# Side-chain swaps in a minibinder against a STAS domain protein

The starting design is an 83-residue helical minibinder, modelled with its third helix lying against a STAS domain-containing protein from Gammaproteobacteria. Every structure and binding verdict here comes from computation, not experiment.

Target sequence: MSGARIVKRQQDELRVEGDLVFETVGPLLSEGVSLFGGGSRITIDLAGVGAIDSAGVALLLEWLSRARERGCSIAFRDVPDALWRIARLSNLDSLLPVAD

Starting binder: PSEAARERLYELYEETREEIEEMFARLREEHPEISEEEYDEAEAQIMAKFDEGFARPIANGEDEPHPRVLKRFADIEIAQVVN

Backbone model:
Amino acid sequence: MSGARIVKRQQDELRVEGDLVFETVGPLLSEGVSLFGGGSRITIDLAGVGAIDSAGVALLLEWLSRARERGCSIAFRDVPDALWRIARLSNLDSLLPVAD
Amino acid sequence: PSEAARERLYELYEETREEIEEMFARLREEHPEISEEEYDEAEAQIMAKFDEGFARPIANGEDEPHPRVLKRFADIEIAQVVN
Repeated sequence: MSGARIVKRQQDELRVEGDLVFETVGPLLSEGVSLFGGGSRITIDLAGVGAIDSAGVALLLEWLSRARERGCSIAFRDVPDALWRIARLSNLDSLLPVAD
Repeated sequence: PSEAARERLYELYEETREEIEEMFARLREEHPEISEEEYDEAEAQIMAKFDEGFARPIANGEDEPHPRVLKRFADIEIAQVVN
């Protein structure tokens, strides 16, 4: 099963590529968290994301929780419209910090 | 994964499964207009996805998906059922 991946662009910038769906999000949790350093501020670019379902939103929320536990601030860039739609339907859209 | 890590995943699985059951119990009290048949079907579908996601890492030795992510998935799906 071909999955999504995380590409480190710079010390404070990550890019997610591929689909963020139930079948692909599993290994991304620990992979992302391994890059969350205390005191850091990381932008996660979502421009390369394709298909998204509720599991994709779940991953982003868990990343936020894990980053907070580690003293890391994360924010998302280029959030796809499909992800906003799911977040709005679940009253979660205000929980996703957006970077410029 | 180590034997201790596998045992912790089973504990998280059991705890998380119980939390999902408790959420449906609260929803039944808060939204009595939704039929018991509809609740049973929604709960069964969400639990099947949760169990599938957890069983796969155990069976294949892969790290996916973490029970906390599966719980959030369930919460999001549940929110869409009642909204």

Along binder helix 3, V69 rests on target L29, A58 and E62, F73 on target F22, S54 and A55, and I76 on target S54, V57, A58 and L92. Polar contacts flank this hydrophobic stripe. Binder R68 and R72 form salt bridges with target E62, while binder E77 and Q80 hydrogen-bond to target S54. From helix 2, K49 reaches target F22.

Each variant makes one swap in the binder and is compared with the current lead, the best design up to that point.

## P67->F

P67, in helix 3, has no steady contact with the target. Against the starting design, P67->F is predicted to bind more strongly, and it becomes the current lead.

F67 makes no steady contact either. Elsewhere, binder E52 meets target F22, and binder H66 leaves target L29. Proline lacks the amide hydrogen used in helical hydrogen bonds, so replacing it may let the helix settle differently.

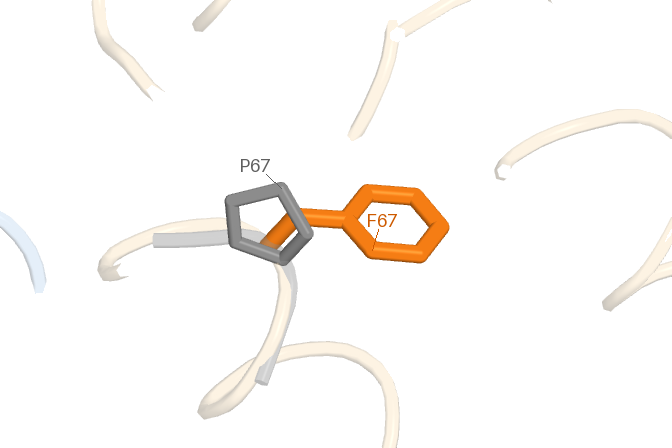
P67->F, with the old side chain gray and the new one orange; target residues, blue in close-ups, are too distant to appear here. The close-ups each come from a single predicted structure, whose polar contacts are dashed; the text follows the consensus of the predictions, so the two can differ.

## I76->G

I76, in helix 3, sits against target S54, V57, A58 and L92. The modelled effect of I76->G on binding is a severe impairment, and the lead keeps I76.

The variant cannot be placed on the target with confidence. Glycine removes the side chain covering this largely hydrophobic patch and also tends to loosen helices. Either effect could account for the loss.

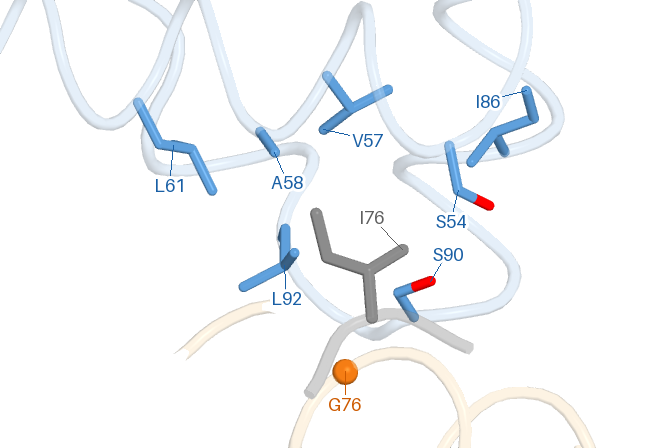
I76->G laid onto the earlier design's pose, with target residues including S54, V57, A58 and L92.

## P65->A

P65, early in helix 3, only grazes target L29 and R66. Applied to this binder, P65->A is predicted to benefit binding, and the swap is carried forward.

A65 packs against target L29. Binder E62 gains contact with target S30, while binder V69 loses target A58. A small, helix-friendly side chain probably fits well beside the leucine, though the freer backbone may matter too.

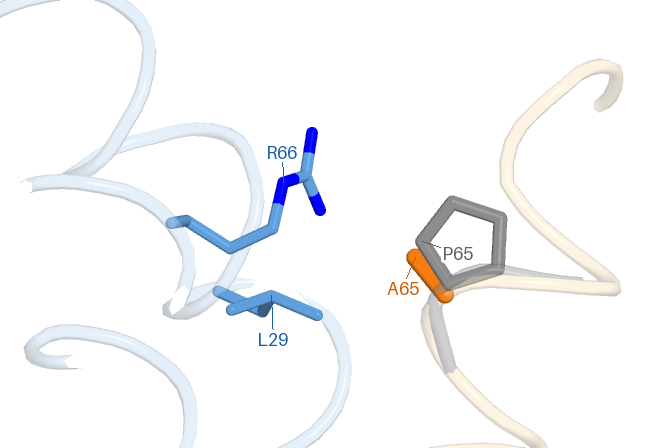
P65->A beside target L29 and R66.

## F50->L

F50 lies in helix 2 and has no lasting target contact. Next to the current lead, the F50->L variant is predicted to bind far worse, so F50 stays.

L50 also stays off the target. Binder H66 gains target G26 and binder E62 loses target S30, shifts that hardly explain so large a drop. The aromatic ring may support the binder's own helix packing.

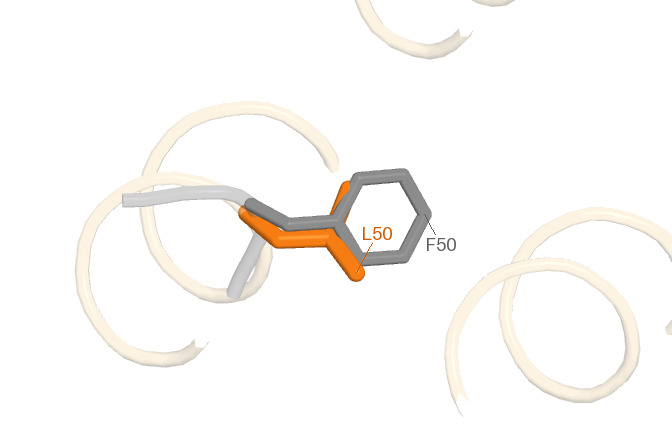
F50->L, with no target residue near enough to draw.

## Q80->L

Q80, late in helix 3, hydrogen-bonds to target S54. Q80->L versus the current lead: stronger predicted binding. The lead takes on L80.

The leucine gives up the hydrogen bond and lies against target L89. A nonpolar contact plausibly pays more here than a polar bond that must compete with water, especially as binder E77 still bonds to target S54.

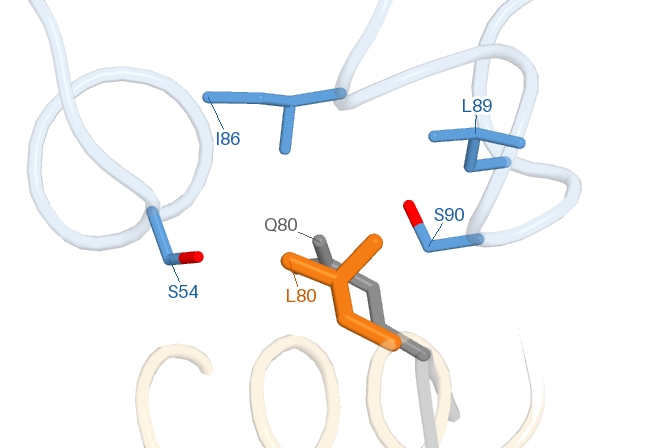
Q80->L among target S54, I86, L89 and S90.

## R72->P

R72, midway along helix 3, lies across target A58, L61 and E62 and forms a salt bridge with that glutamate. On this target, R72->P is computed to be a major impairment and is dropped.

No reliable bound pose emerges. Proline removes both the charge and the long side chain, but a likely further cost is distortion of the helix that carries most of the interface.

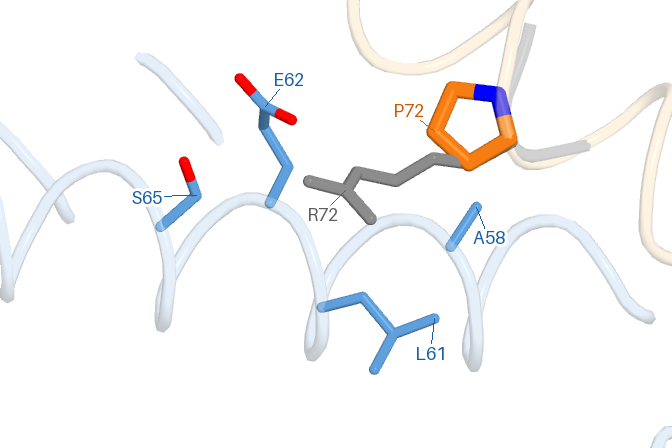
R72->P near target A58, L61, E62 and S65.

## E77->Q

E77, in helix 3, touches target S54 and hydrogen-bonds to it. In this binder, E77->Q is predicted to be detrimental to binding, and E77 remains.

Q77 keeps both the packing and the hydrogen bond, so the contacts alone do not explain the result. A charged carboxylate may accept the serine's hydrogen bond better than a neutral amide does.

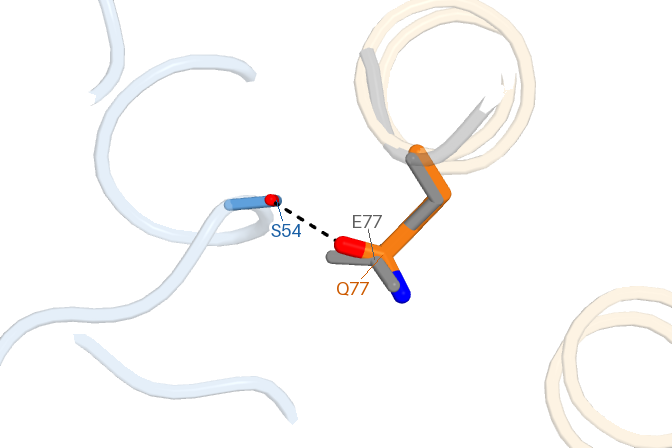
E77->Q beside target S54.

## A65->I

In the current lead, A65 of helix 3 only brushes target L29, E62 and R66. The A65->I variant is expected to bind worse than the lead and is set aside.

I65 packs against target L29 and R66. Binder R68 gains a salt bridge to target E69, but binder E62 loses its bridge to target R66. The bulkier, branched side chain may displace that pairing, and it suits a helix less well than alanine.

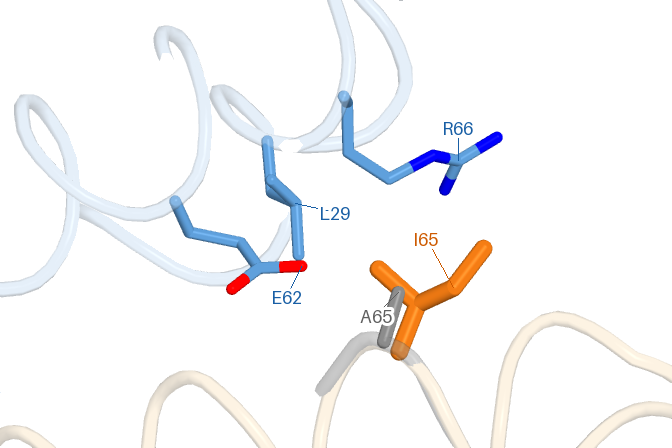
A65->I with target L29, E62 and R66.

## D75->F

D75 sits in helix 3 without a steady target partner. Compared with the current lead, D75->F gives stronger computed binding and is kept.

F75 finds no steady partner either, but binder H66 now hydrogen-bonds to the backbone of target G26, and binder V69 regains target A58. The benefit looks indirect. Aspartate is a poor mid-helix residue, and replacing it may help seat helix 3.

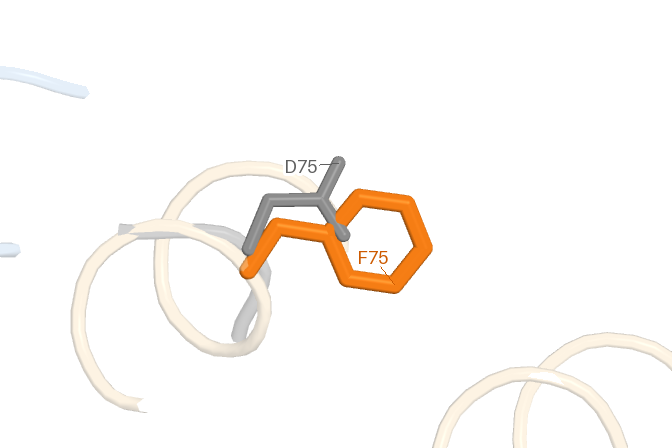
D75->F, with no target residue within drawing range.

## E62->D

Binder E62, in the loop before helix 3, forms a salt bridge with target R66. The prediction for E62->D is a large impairment of binding, so the glutamate stays.

This variant has no dependable placement on the target. Aspartate keeps the charge but is one methylene shorter, so it may fall short of the arginine or reshape the loop.

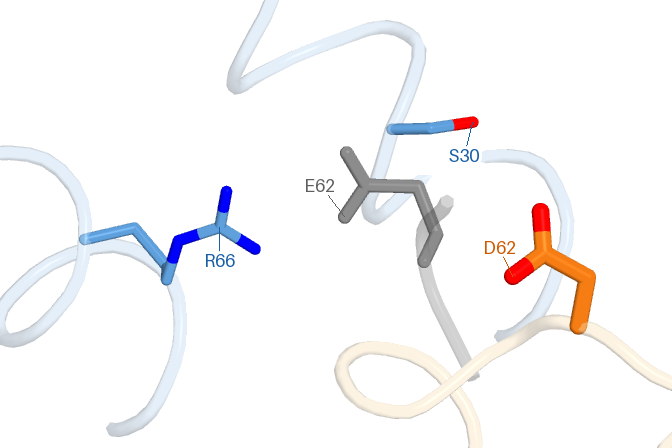
Binder E62->D laid onto the earlier design's pose, near target S30 and R66.

## M23->E

M23 belongs to helix 1 and makes no sustained target contact. Applied to the lead, M23->E is predicted to be neutral for binding and is not adopted.

The new glutamate also stays off the target, and no other contacts change. The position probably lies too far from the interface to matter much.

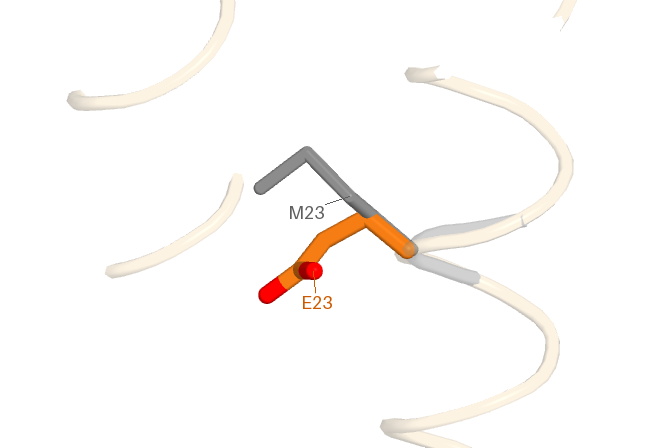
M23->E, with no target residue close enough to show.

## P57->I

P57, in helix 2, has no regular contact with the target. Next to the current lead, the P57->I variant is modelled as binding better, and it takes over.

I57 does not engage the target itself. Binder H66 gains a hydrogen bond to target S30, while binder L70 loses its packing on target F22. Removing a helical proline may adjust how helix 2 supports helix 3.

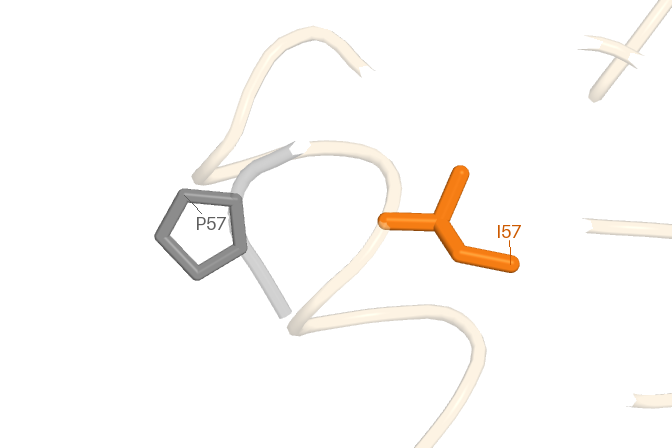
P57->I, with the old binder laid onto the new pose and no target residue near enough to draw.

## N83->H

N83, the binder's C-terminal residue, leans on target L89 and hydrogen-bonds to its backbone. N83->H versus the current lead: roughly equivalent predicted binding. N83 stays.

H83 keeps the packing but loses the hydrogen bond. A bond at a chain end, which is often mobile, probably contributes little.

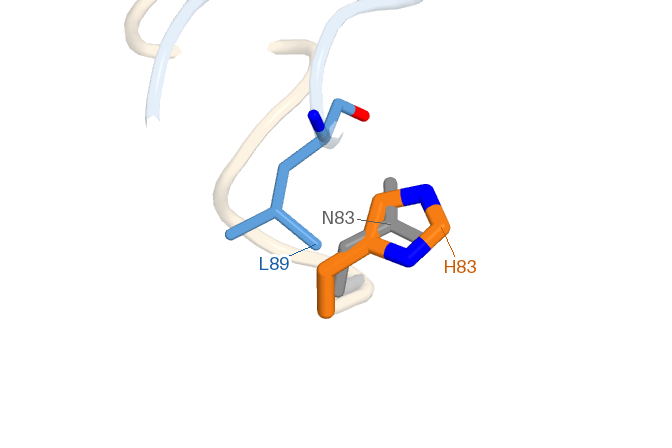
N83->H beside target L89.

## E52->W

E52, in helix 2, rests against target F22. On the target, E52->W is computed to be a probable wash, and the lead is unchanged.

W52 contacts the same ring, and binder L70 regains its packing there. The extra aromatic surface brings no clear gain, perhaps because binder K49 and F73 already cover much of the phenylalanine.

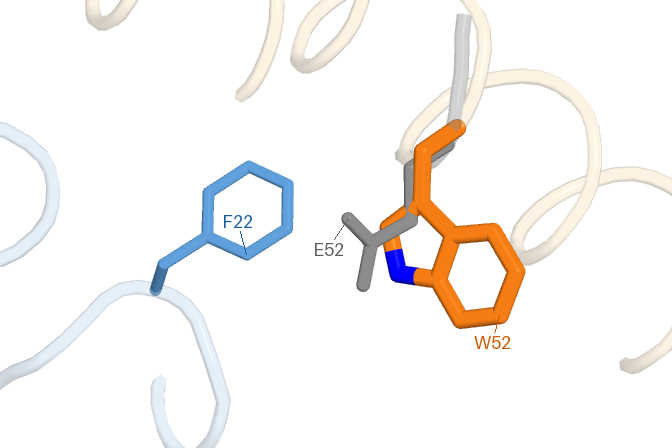
E52->W beside target F22.

## R72->H

R72 of helix 3 now lies on target A58 and L61 and still pairs with target E62. For this binder, R72->H is predicted to be neutral, so R72 is retained.

H72 touches only target A58, while binder I76 picks up target S90. The salt bridge appears dispensable, or its loss is offset. This suggests that proline's cost at the same position comes mainly from its backbone.

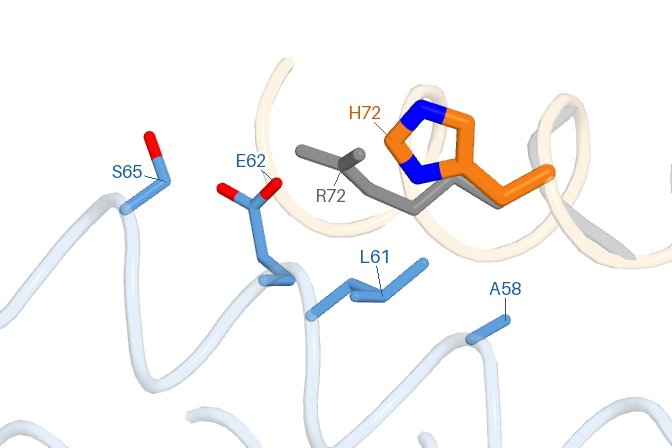
R72->H near target A58, L61, E62 and S65.

## E77->D

E77 of helix 3 still packs against target S54 and hydrogen-bonds to it. The E77->D variant is expected to bind about as well as the current lead and is not carried forward.

D77 keeps the hydrogen bond without the packing. Binder I76 gains target S90, and binder R72 loses its bridge to target E62. Taken with the glutamine variant, this suggests that the carboxylate matters more than side-chain length.

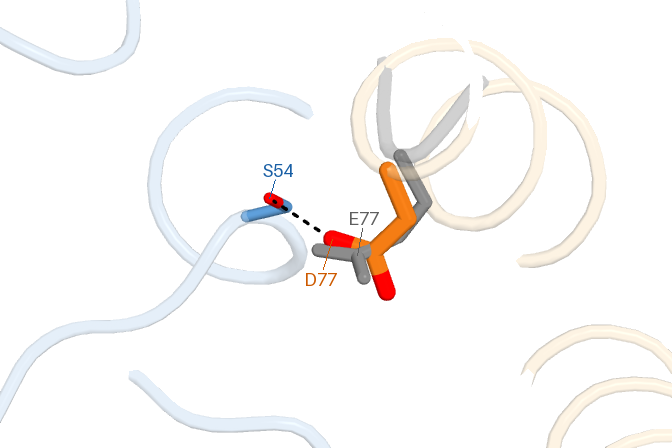
E77->D beside target S54.

## L70->V

L70, in helix 3, now makes only glancing contact with target F22. Against the current lead, L70->V is about equivalent in modelled binding, and L70 stays.

V70 has no steady target contact. The leucine probably adds little at the interface, leaving little to lose by shortening it.

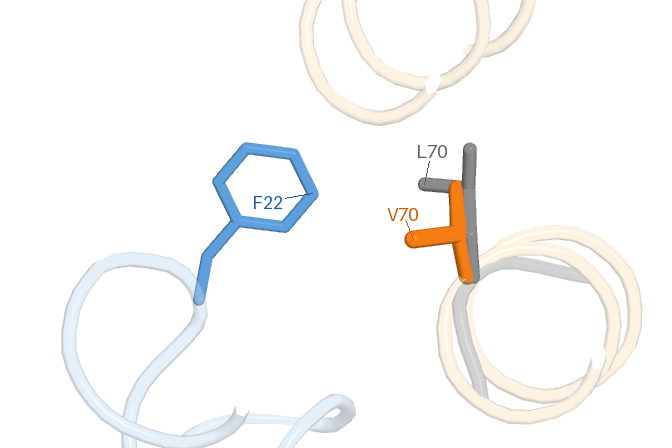
L70->V near target F22.

## E52->K

E52 of helix 2 lies against target F22 in the lead. The computed effect of E52->K on binding is a probable wash, so the swap is not kept.

K52 just skims the ring, and binder N83 loses its packing on target L89. With glutamate, tryptophan and lysine faring alike, neither charge nor size seems decisive here.

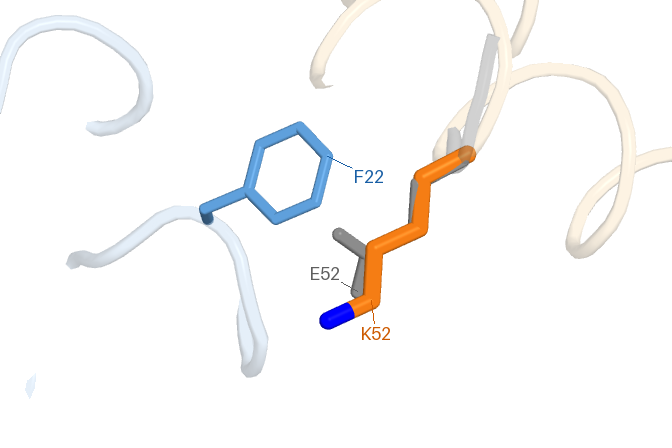
E52->K near target F22.

## R68->S

R68, in helix 3, packs against target E62 and forms a salt bridge with it, but also sits near the like charge of target R66. Applied to this binder, R68->S is predicted to be neutral for binding, and R68 remains.

S68 hydrogen-bonds to target E62, and binder R72 adds packing on that glutamate. These contacts, along with relief from charge repulsion, may balance the lost bridge.

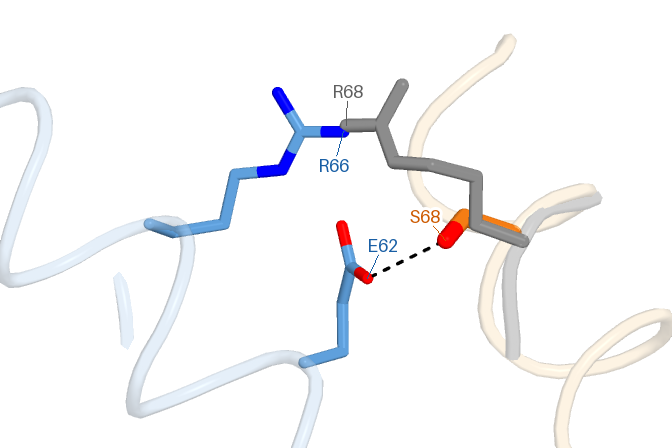
R68->S with target E62 and R66.

## The resulting design

The best design overall carries P57->I, P65->A, P67->F, D75->F and Q80->L. It is predicted to bind far better than the start, and its interface is modelled with confidence.

Final binder: PSEAARERLYELYEETREEIEEMFARLREEHPEISEEEYDEAEAQIMAKFDEGFARIIANGEDEAHFRVLKRFAFIEIALVVN

Helix 3 still supplies most of the interface, from H66 on target G26, L29 and S30 to L80 on target L89. From helix 2, K49, E52 and R56 gather around target F22. Binder R56 also hydrogen-bonds to that residue's backbone, and binder K49 forms a salt bridge with target E23.

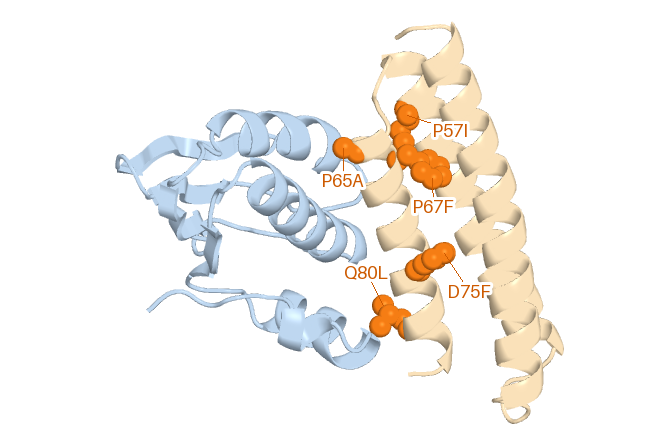
The whole final complex, with the target pale blue, the binder pale orange and the side chains that differ from the start as orange spheres.

## What this target wants from a binder

The predictions favor an unbroken helix with a hydrophobic face. Binder V69, F73 and I76 cover the surface around target F22, A55, V57, A58 and L92, although only I76 is probed by a swap. Leucine at binder position 80 extends this face to target L89. At position 65, alanine does better than proline or isoleucine.

At the polar edges, they favor a carboxylate at binder position 77 for target S54, and the full length of glutamate at binder position 62, near target R66. That salt bridge is not among the final design's steady contacts, so loop shape may be part of the reason. Binder R68 and R72 pair with target E62, yet serine at 68 or histidine at 72 is tolerated when tried singly. Binder positions 23, 52, 70 and 83 also accept the swaps tried.

Away from the contact face, the predictions favor keeping binder F50 and having I57, F67 and F75 in place of prolines and an aspartate, probably because of how these residues shape the binder itself. For predicted binding, the changes most worth avoiding in the binder are glycine at 76, proline at 72, leucine at 50 and aspartate at 62.